The target is a surface-adhesin protein E-like domain-containing protein from Betaproteobacteria, with the sequence: MALAFCATAASAQWTALGGGNRIYVPYADQATIRGLGANVSMAGLYDFRNGDLTPEGRPFFSTVVLREYDCRGRRVRLLSYIDFSGPMGTGSVVTSVSRAGRWEPIVEGALDEGYWKIACAAQSR

The starting design is a 77-residue minibinder: DILYELLRQTKLAFGDAIEKSKGKNTDELFKKIEDYLKVVKSNLKKDFPDASPEQIDEIIDELRKRIKKFAYDILNS

Co-folded model of the target and the binder:
């Protein structure tokens, strides 16, 4: 039984990256930007318009992700994610995974470029 | 399980780019998606060294199928 509540701080300040698509609206919380050596981390959120299901069939309506951004190298990796039963990170934890992913390049024009620009803005003087 | 996680990450990475490609030529979008899938394949080989090339290809082929369906559903909306 692990209750990882790093994303459950009630004062999260989600800012939409745009109007989203027919499946989800993406958000970032700039107040979560933290230095990790030469890199930065930042929380993002995906708010699913009609929810989604885990492989086991459990419904969830939002996902909070924590990602690490290599600002100089233009790369990103997942650090953790939490699926929530309610929208915008509300409700109960449905899934919680803390497993660092591999580094992936920031694809120009993909949504991760938008997140990278926000996370790395302080380093882009 | 692994397919689910890969599909989730791919949808999240490309959802906005797919939306922004509505009404435009989509060749560059799908080329970028294919380039991304090559990286996913390389990572799968590293993460599952005991998997046969055929097992890895099956995962990538199914991922491609599902992400294309997701993309066309958005592009045609």
């Amino acid at each position: 039984m692990a209750l990882a509540f790093c994303a459950t701080a009630a004062s999260a300040q989600w800012t939409a990256l745009g109007g989203g698509n027919r499946i989800y609206v993406p958000y970032a919380d700039q107040a979560t930007i933290r230095g990790l050596g030469a890199n930065v981390s930042m929380a993002g959120l995906y708010d699913f318009r009609n929810g989604d299901l885990t492989p086991e069939g459990r419904p969830f309506f939002s996902t909070v992700v924590l990602r690490e951004y290599d600002c100089r190298g233009r790369r990103v990796r997942l650090l953790s994610y939490i699926d929530f039963s309610g929208p915008m990170g509300t409700g109960s934890v449905v899934t919680s995974v803390s497993r660092a992913g591999r580094w992936e390049p920031i694809v120009e024009g993909a949504l991760d470029e938008g997140y990278w620009k926000i996370a790395c803005a302080a380093q882009s003087r | 399980d692994i397919l689910y996680e890969l599909l989730r990450q791919t949808k999240l990475a490309f959802g906005d780019a797919i939306e922004k490609s509505k009404g435009k030529n989509t060749d560059e979008l799908f080329k970028k998606i294919e380039d991304y899938l090559k990286v996913v394949k390389s990572n799968l080989k590293k993460d599952f060294p005991d998997a046969s090339p055929e097992q890895i290809d099956e995962i990538i082929d199914e991922l491609r199928k599902r992400i294309k369906k997701f993309a066309y559903d958005i592009l045609n909306s």

The site is a set of strands and loops beside a short helix. The binder's first helix runs across it, meeting the target's Tyr81 and Asp83, then Tyr24, Tyr46 and Leu111. The second helix faces the target's loop from Arg102 to Glu108, and the third reaches the target's Arg22 and Ile23.

All structures and binding outcomes here are computed, and none has been measured. Each mutant is compared with the baseline, the best design up to that point.

## Arg8→Pro

The Arg8→Pro mutant's affinity is estimated to be lower than that of the starting design. In the binder's first helix, Arg8 lies against the target's Tyr81 and forms a salt bridge with its Asp83. The mutant cannot be placed reliably, so its contacts are unknown. Proline has neither the charge nor a backbone NH to continue the helix, and either deficit could matter.

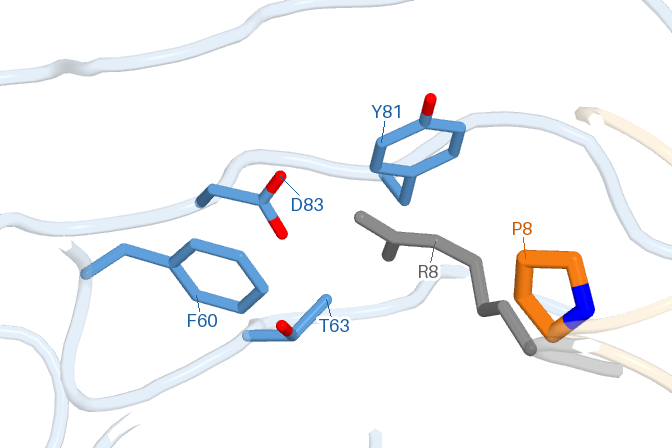
Arg8→Pro near Tyr81 and Asp83, with the old side chain in gray, the new one in orange and target residues in blue. Throughout, dashed lines are the polar contacts of just the one model drawn; some don't hold up in repeat predictions, and the text doesn't count them.

## Glu19→Ser

With Glu19→Ser, the mutant is predicted to match the baseline as a binder. Glutamate and serine both rest against Asn21 in a target loop, which suggests that this contact needs neither a long side chain nor a negative charge.

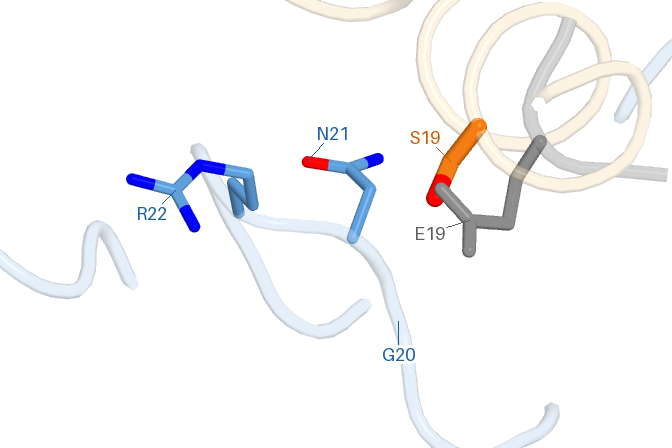
Glu19→Ser beside the target's Gly20, Asn21 and Arg22.

## Glu19→Arg

For Glu19→Arg, the computed verdict is detrimental. Where glutamate touches the target's Asn21, arginine leaves the binder without a dependable docking position. Since serine is tolerated, losing the acid is unlikely to be the cause; a long cation may be unwelcome near the target's Arg22.

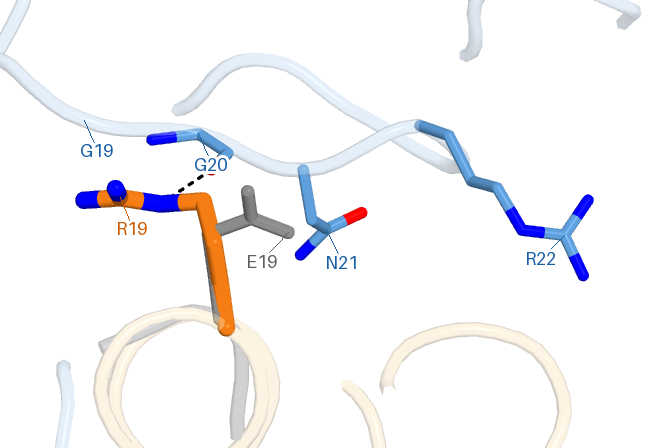
Glu19→Arg beside the target's Gly20, Asn21 and Arg22.

## Asp16→Arg

The Asp16→Arg mutant is expected to bind less tightly than the baseline. The binder's Asp16, in the first helix, sits against the target's Leu111. No trustworthy arrangement emerges for the mutant, so it is unclear whether added bulk or reversed charge is responsible.

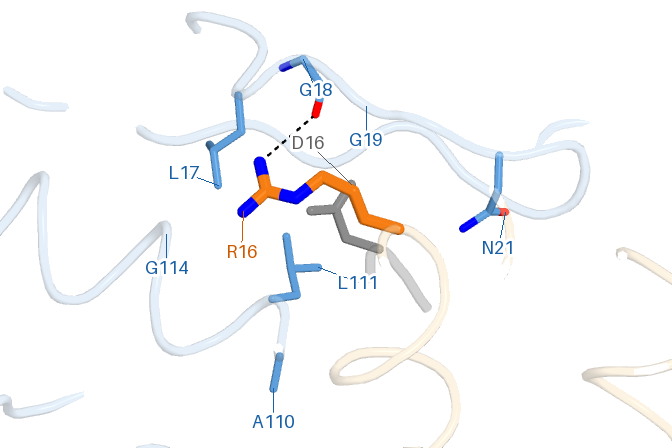
Asp16→Arg near the target's Asn21, Ala110 and Leu111.

## Phe70→Leu

Built into the baseline, Phe70→Leu tightens predicted binding. Both side chains reach from the third helix to the target's Ile23, so the hydrophobic contact survives. The gains appear at the binder's Lys11, which now also meets Ile23 and forms a salt bridge with the target's Asp52. The smaller leucine may let the first helix settle more closely. This mutant becomes the baseline.

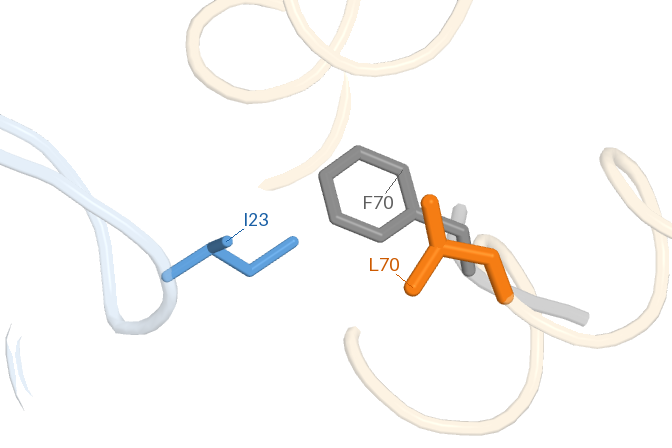
Phe70→Leu against the target's Ile23.

## Arg8→Lys

The affinity of the Arg8→Lys mutant is estimated to be much higher than the baseline's. Lysine retains arginine's contacts with the target's Tyr81 and Asp83 and adds a hydrogen bond to its Thr63. A helical turn away, the binder's Tyr4 gains contact with the target's Thr54 and a hydrogen bond to the backbone of its Leu53. A compact ammonium group apparently fits here better than a broad guanidinium, while supplying the same charge. Lys8 is carried forward.

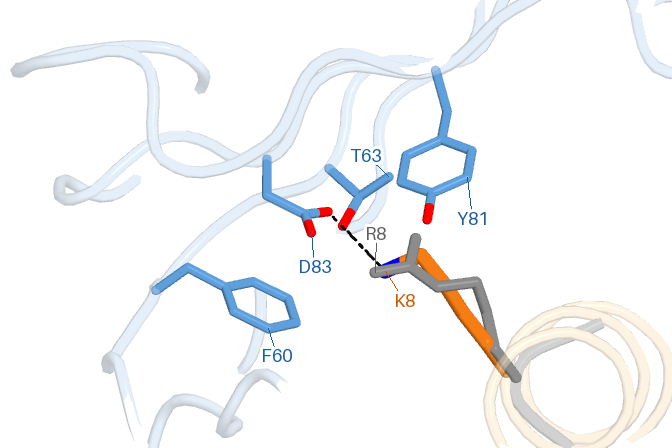
Arg8→Lys among the target's Phe60, Thr63, Tyr81 and Asp83.

## Glu5→Met

If Glu5→Met is made, the baseline is predicted to remain the better binder by a wide margin. Glu5, early in the first helix, lies against the target's Tyr81 and hydrogen-bonds to it. The mutant has no well-defined bound position. Methionine offers similar length but is a poor hydrogen-bond acceptor, so the polar tip is probably what counts.

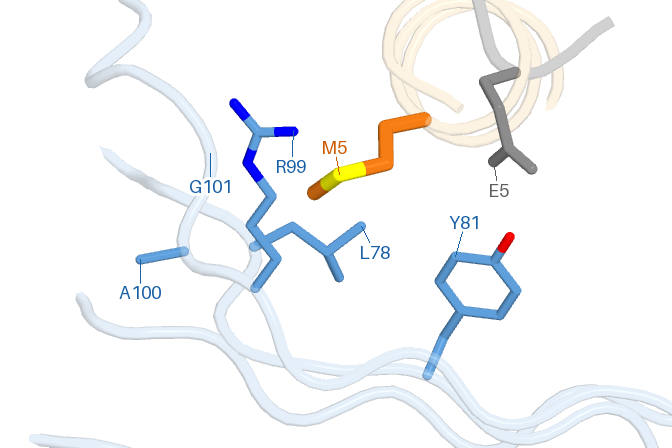
Glu5→Met near the target's Leu78, Tyr81 and Arg99.

## Gly15→Lys

Gly15→Lys is computed to be strongly detrimental. The binder's Gly15 hydrogen-bonds through its backbone to the target's Tyr24. Lysine gives up that bond, reaching the target's Ile23 and Asp52 instead, and the whole binder shifts. New contacts form, including salt bridges, but the binder's Tyr4 loses its hold on the target's Leu53 and Thr54, and Glu5 its hydrogen bond to the target's Tyr81. Glycine seems to permit a close approach that a long side chain obstructs.

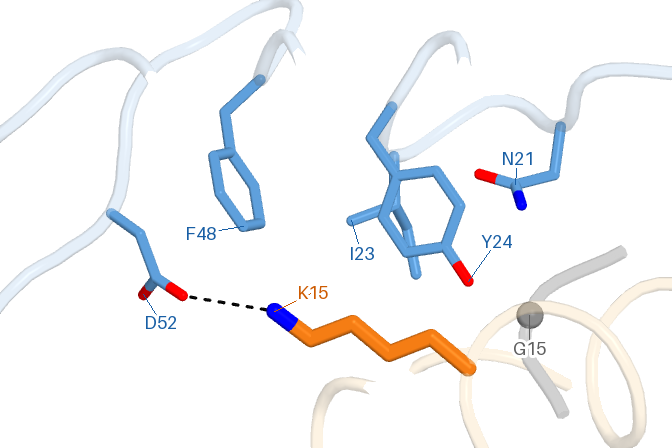
Gly15→Lys near the target's Ile23, Tyr24 and Asp52.

## Gln9→His

The Gln9→His mutant should, by prediction, bind far less tightly than the baseline. From the first helix, Gln9 only grazes the target's Arg67, Leu78 and Tyr81, and histidine grazes Leu78 alone. A backbone hydrogen bond from the binder's Asp73 to the target's Arg22 also disappears. These small changes do not readily explain so large a loss.

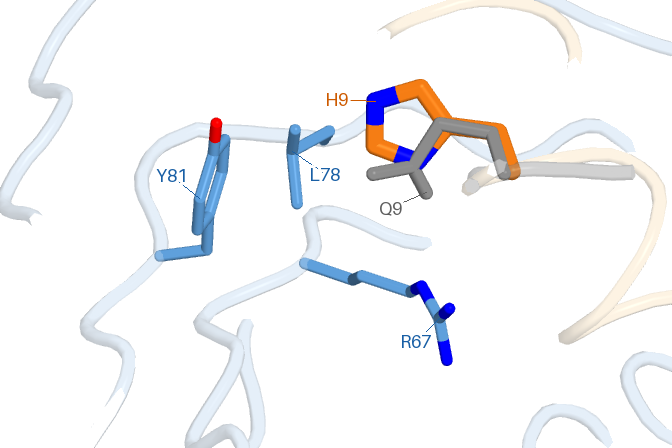
Gln9→His near the target's Arg67, Leu78 and Tyr81.

## Asn43→Ser

Introduced into the baseline, Asn43→Ser greatly loosens modelled binding. Asn43, in the second helix, rests against the target's Arg102, and serine keeps that contact while adding hydrogen bonds. Elsewhere, however, the binder's Glu5 leaves the target's Tyr81 for its Arg99, and the binder's Tyr4 loses its bond to the target's Leu53. The local gain plausibly comes at the expense of the first helix's seating.

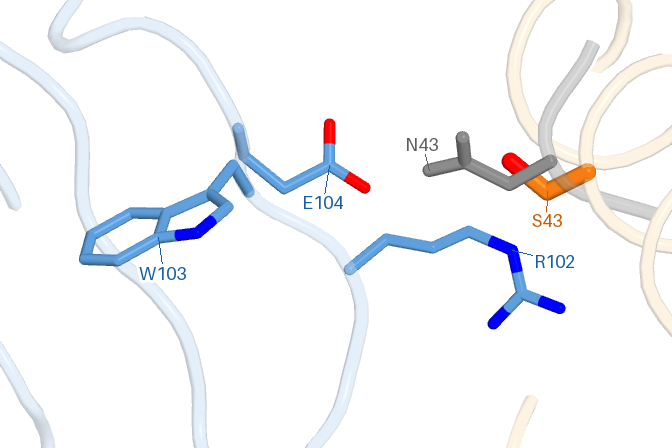
Asn43→Ser beside the target's Arg102, Trp103 and Glu104.

## Ala13→Lys

Estimated affinity is much higher for the Ala13→Lys mutant than for the baseline. Alanine, midway along the first helix, makes only glancing contact with the target. Lysine forms salt bridges with the target's Glu104 and Asp112, and a backbone hydrogen bond links it to the target's Leu111. The binder's Phe14 also gains contact with the target's Ala110, and its Ser77 a hydrogen bond to the target's Arg22. A long, flexible cation appears well suited to an acidic patch that alanine cannot exploit. Lys13 joins the baseline.

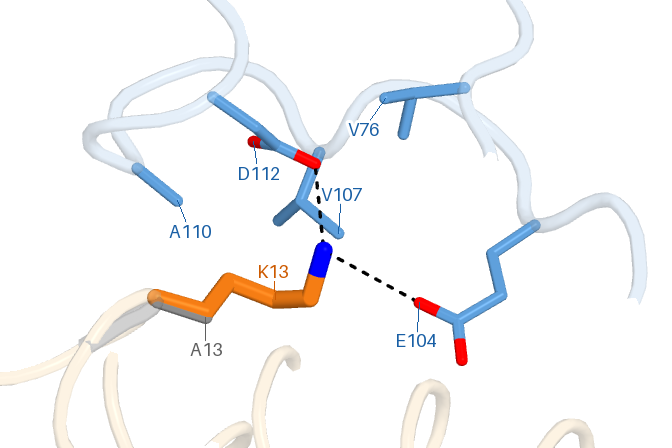
Ala13→Lys near the target's Glu104, Ala110 and Asp112.

## Leu12→Ile

With Leu12→Ile in place, the mutant is expected to be outperformed by the baseline. The binder's Leu12 nestles among the target's aromatic Tyr24, Tyr46 and Phe48. Isoleucine keeps the tyrosines and the backbone hydrogen bond to Tyr24, but not Phe48. The binder's Lys8 also parts from the target's Thr63 and Tyr81, and its Lys11 from the target's Ile23. As the two residues are isomers, shape is the likely cause.

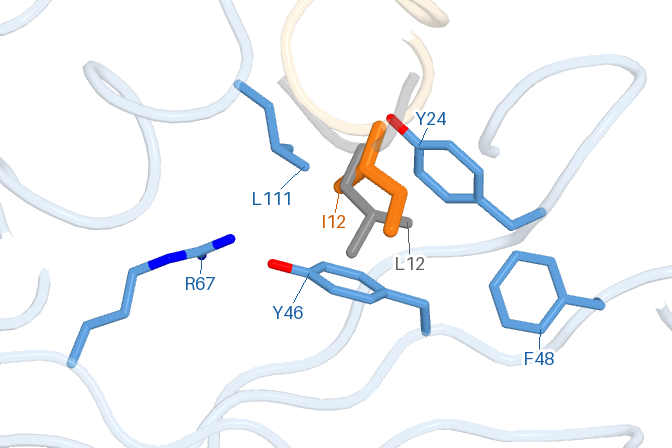
Leu12→Ile among the target's Tyr24, Tyr46 and Phe48.

## Ala17→Thr

The computed effect of Ala17→Thr is inconsequential. The binder's Ala17 just brushes the target's Gly109 and Ala110. Threonine hydrogen-bonds to the Gly109 backbone, but the binder's Phe14 loses contact with Ala110, and the two changes may cancel. Alanine stays.

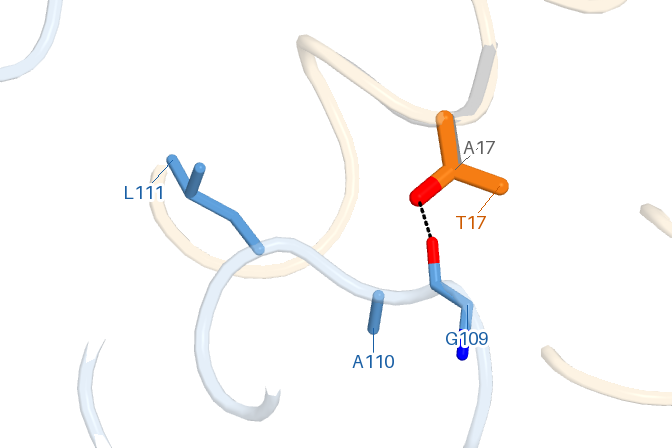
Ala17→Thr beside the target's Gly109, Ala110 and Leu111.

## Tyr4→Trp

The Tyr4→Trp mutant is predicted to bind about as well as the baseline. Like tyrosine, tryptophan donates a hydrogen bond to the backbone of the target's Leu53 and lies against its Thr54 and Pro55. The larger ring also reaches the target's Phe60, to no evident benefit. Either aromatic donor seems adequate, and tyrosine is retained.

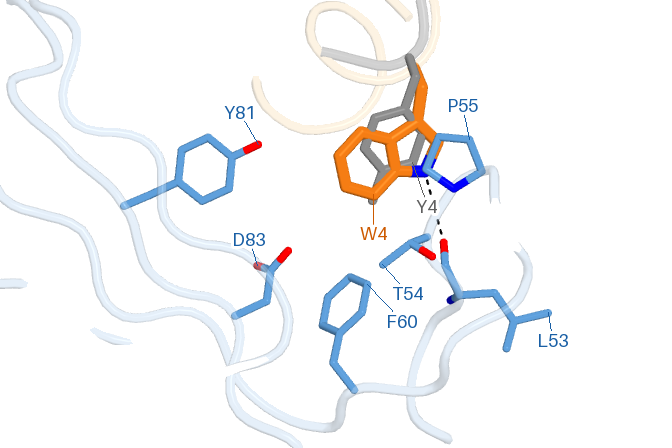
Tyr4→Trp near the target's Leu53, Thr54, Pro55 and Phe60.

## Glu19→His

Placed in the baseline, Glu19→His preserves predicted binding. By now, Glu19 both touches the target's Asn21 and hydrogen-bonds to the backbone of its Arg22; histidine leans on both without that bond. The backbone bond to the target's Tyr24 passes from the binder's Gly15 to Asp16, and the third helix loses some contact. As with serine, a largely neutral residue appears acceptable here. The baseline is unchanged.

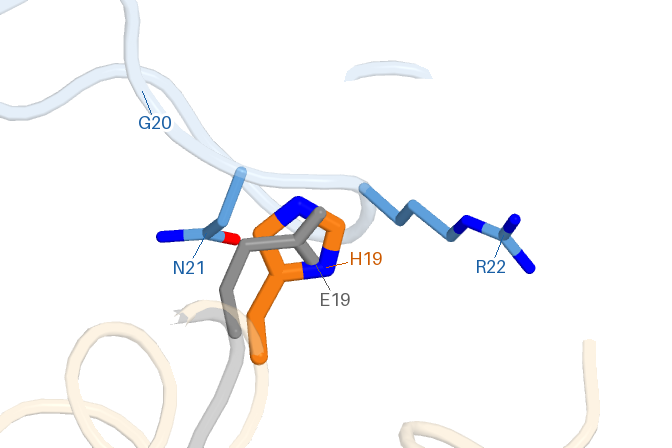
Glu19→His beside the target's Gly20, Asn21 and Arg22.

## Lys46→Arg

The Lys46→Arg mutant's estimated affinity is close to that of the baseline. Either side chain extends from the second helix to lie along the target's Arg102. Arginine brings like charges close together, but the binder's neighboring Asp47, which pairs with Arg102, may soften the repulsion. Lysine remains.

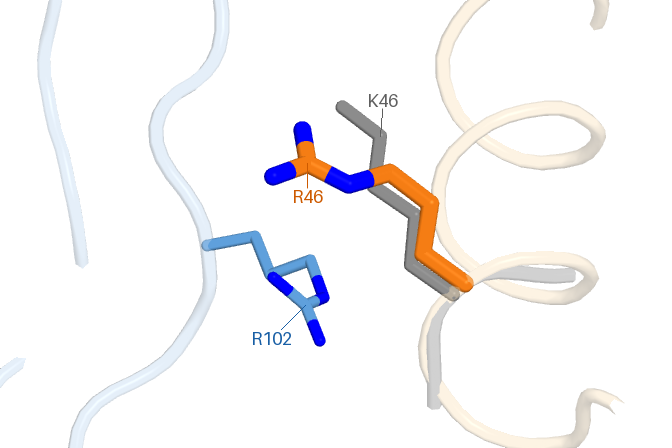
Lys46→Arg alongside the target's Arg102.

## Leu12→Val

If Leu12→Val goes ahead, the baseline is predicted to be the better binder. Valine keeps leucine's contacts with the target's Tyr24, Tyr46 and Phe48, so losing Phe48 cannot be the common explanation at this position. What valine shares with isoleucine is a branch at the β-carbon, and again the binder's Lys8 separates from the target's Thr63 and Tyr81. Bulk close to the backbone may disturb how the helix sits.

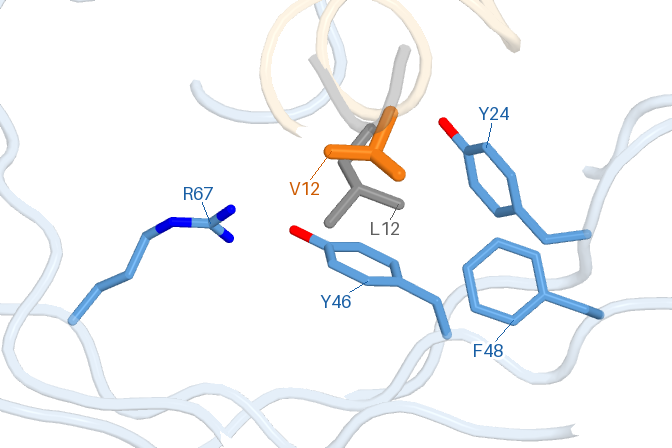
Leu12→Val among the target's Tyr24, Tyr46 and Phe48.

## Phe14→Ser

Phe14→Ser is judged strongly detrimental to predicted binding. The binder's Phe14 covers the target's Val107 and Ala110, whereas serine only skims its Tyr24. The binder's Lys13 and Lys32 also lose hydrogen bonds to the target's backbone at Leu111 and Glu108, respectively. The ring probably both buries a hydrophobic patch and supports the polar contacts around it.

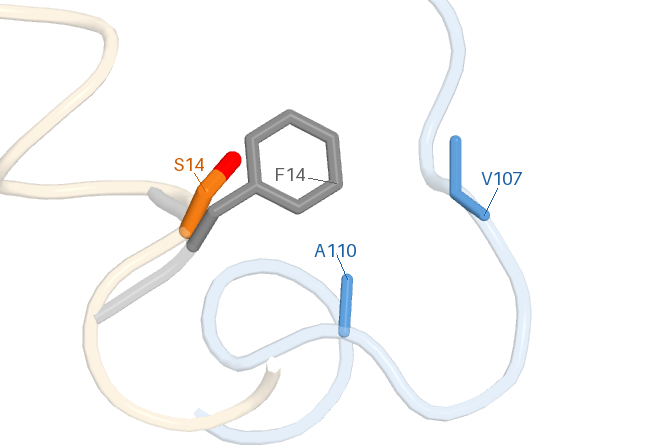
Phe14→Ser near the target's Val107 and Ala110.

## What the target favors

The best design combines Phe70→Leu, Arg8→Lys and Ala13→Lys, and is predicted to bind far better than the starting design, with a confidently modelled interface. Its sequence is: DILYELLKQTKLKFGDAIEKSKGKNTDELFKKIEDYLKVVKSNLKKDFPDASPEQIDEIIDELRKRIKKLAYDILNS

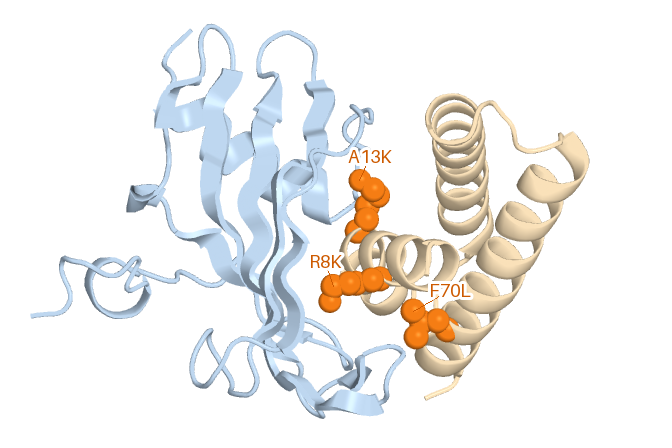
The final complex, with the target in pale blue, the binder in pale orange and the side chains changed by Arg8→Lys, Ala13→Lys and Phe70→Leu as orange spheres.

The predictions favor an interface carried mainly by the binder's first helix. They call for lysine at position 8, facing the target's Thr63 and Asp83, and at 13, facing its Glu104 and Asp112. Glutamate at 5 suits the target's Tyr81, leucine at 12 its aromatic cluster, and phenylalanine at 14 its Val107 and Ala110. Glycine is preferred at 15, and either aromatic hydrogen-bond donor serves at 4. On the other helices, leucine is favored over phenylalanine at 70, and asparagine over serine at 43.

Binder positions 17, 19 and 46 allow some variation. The predictions disfavor proline at 8, methionine at 5, histidine at 9, β-branching at 12, a small polar residue at 14, and long cations at 15, 16 and 19. Above all, they discourage a new hydrogen bond or salt bridge that is gained by unseating the first helix.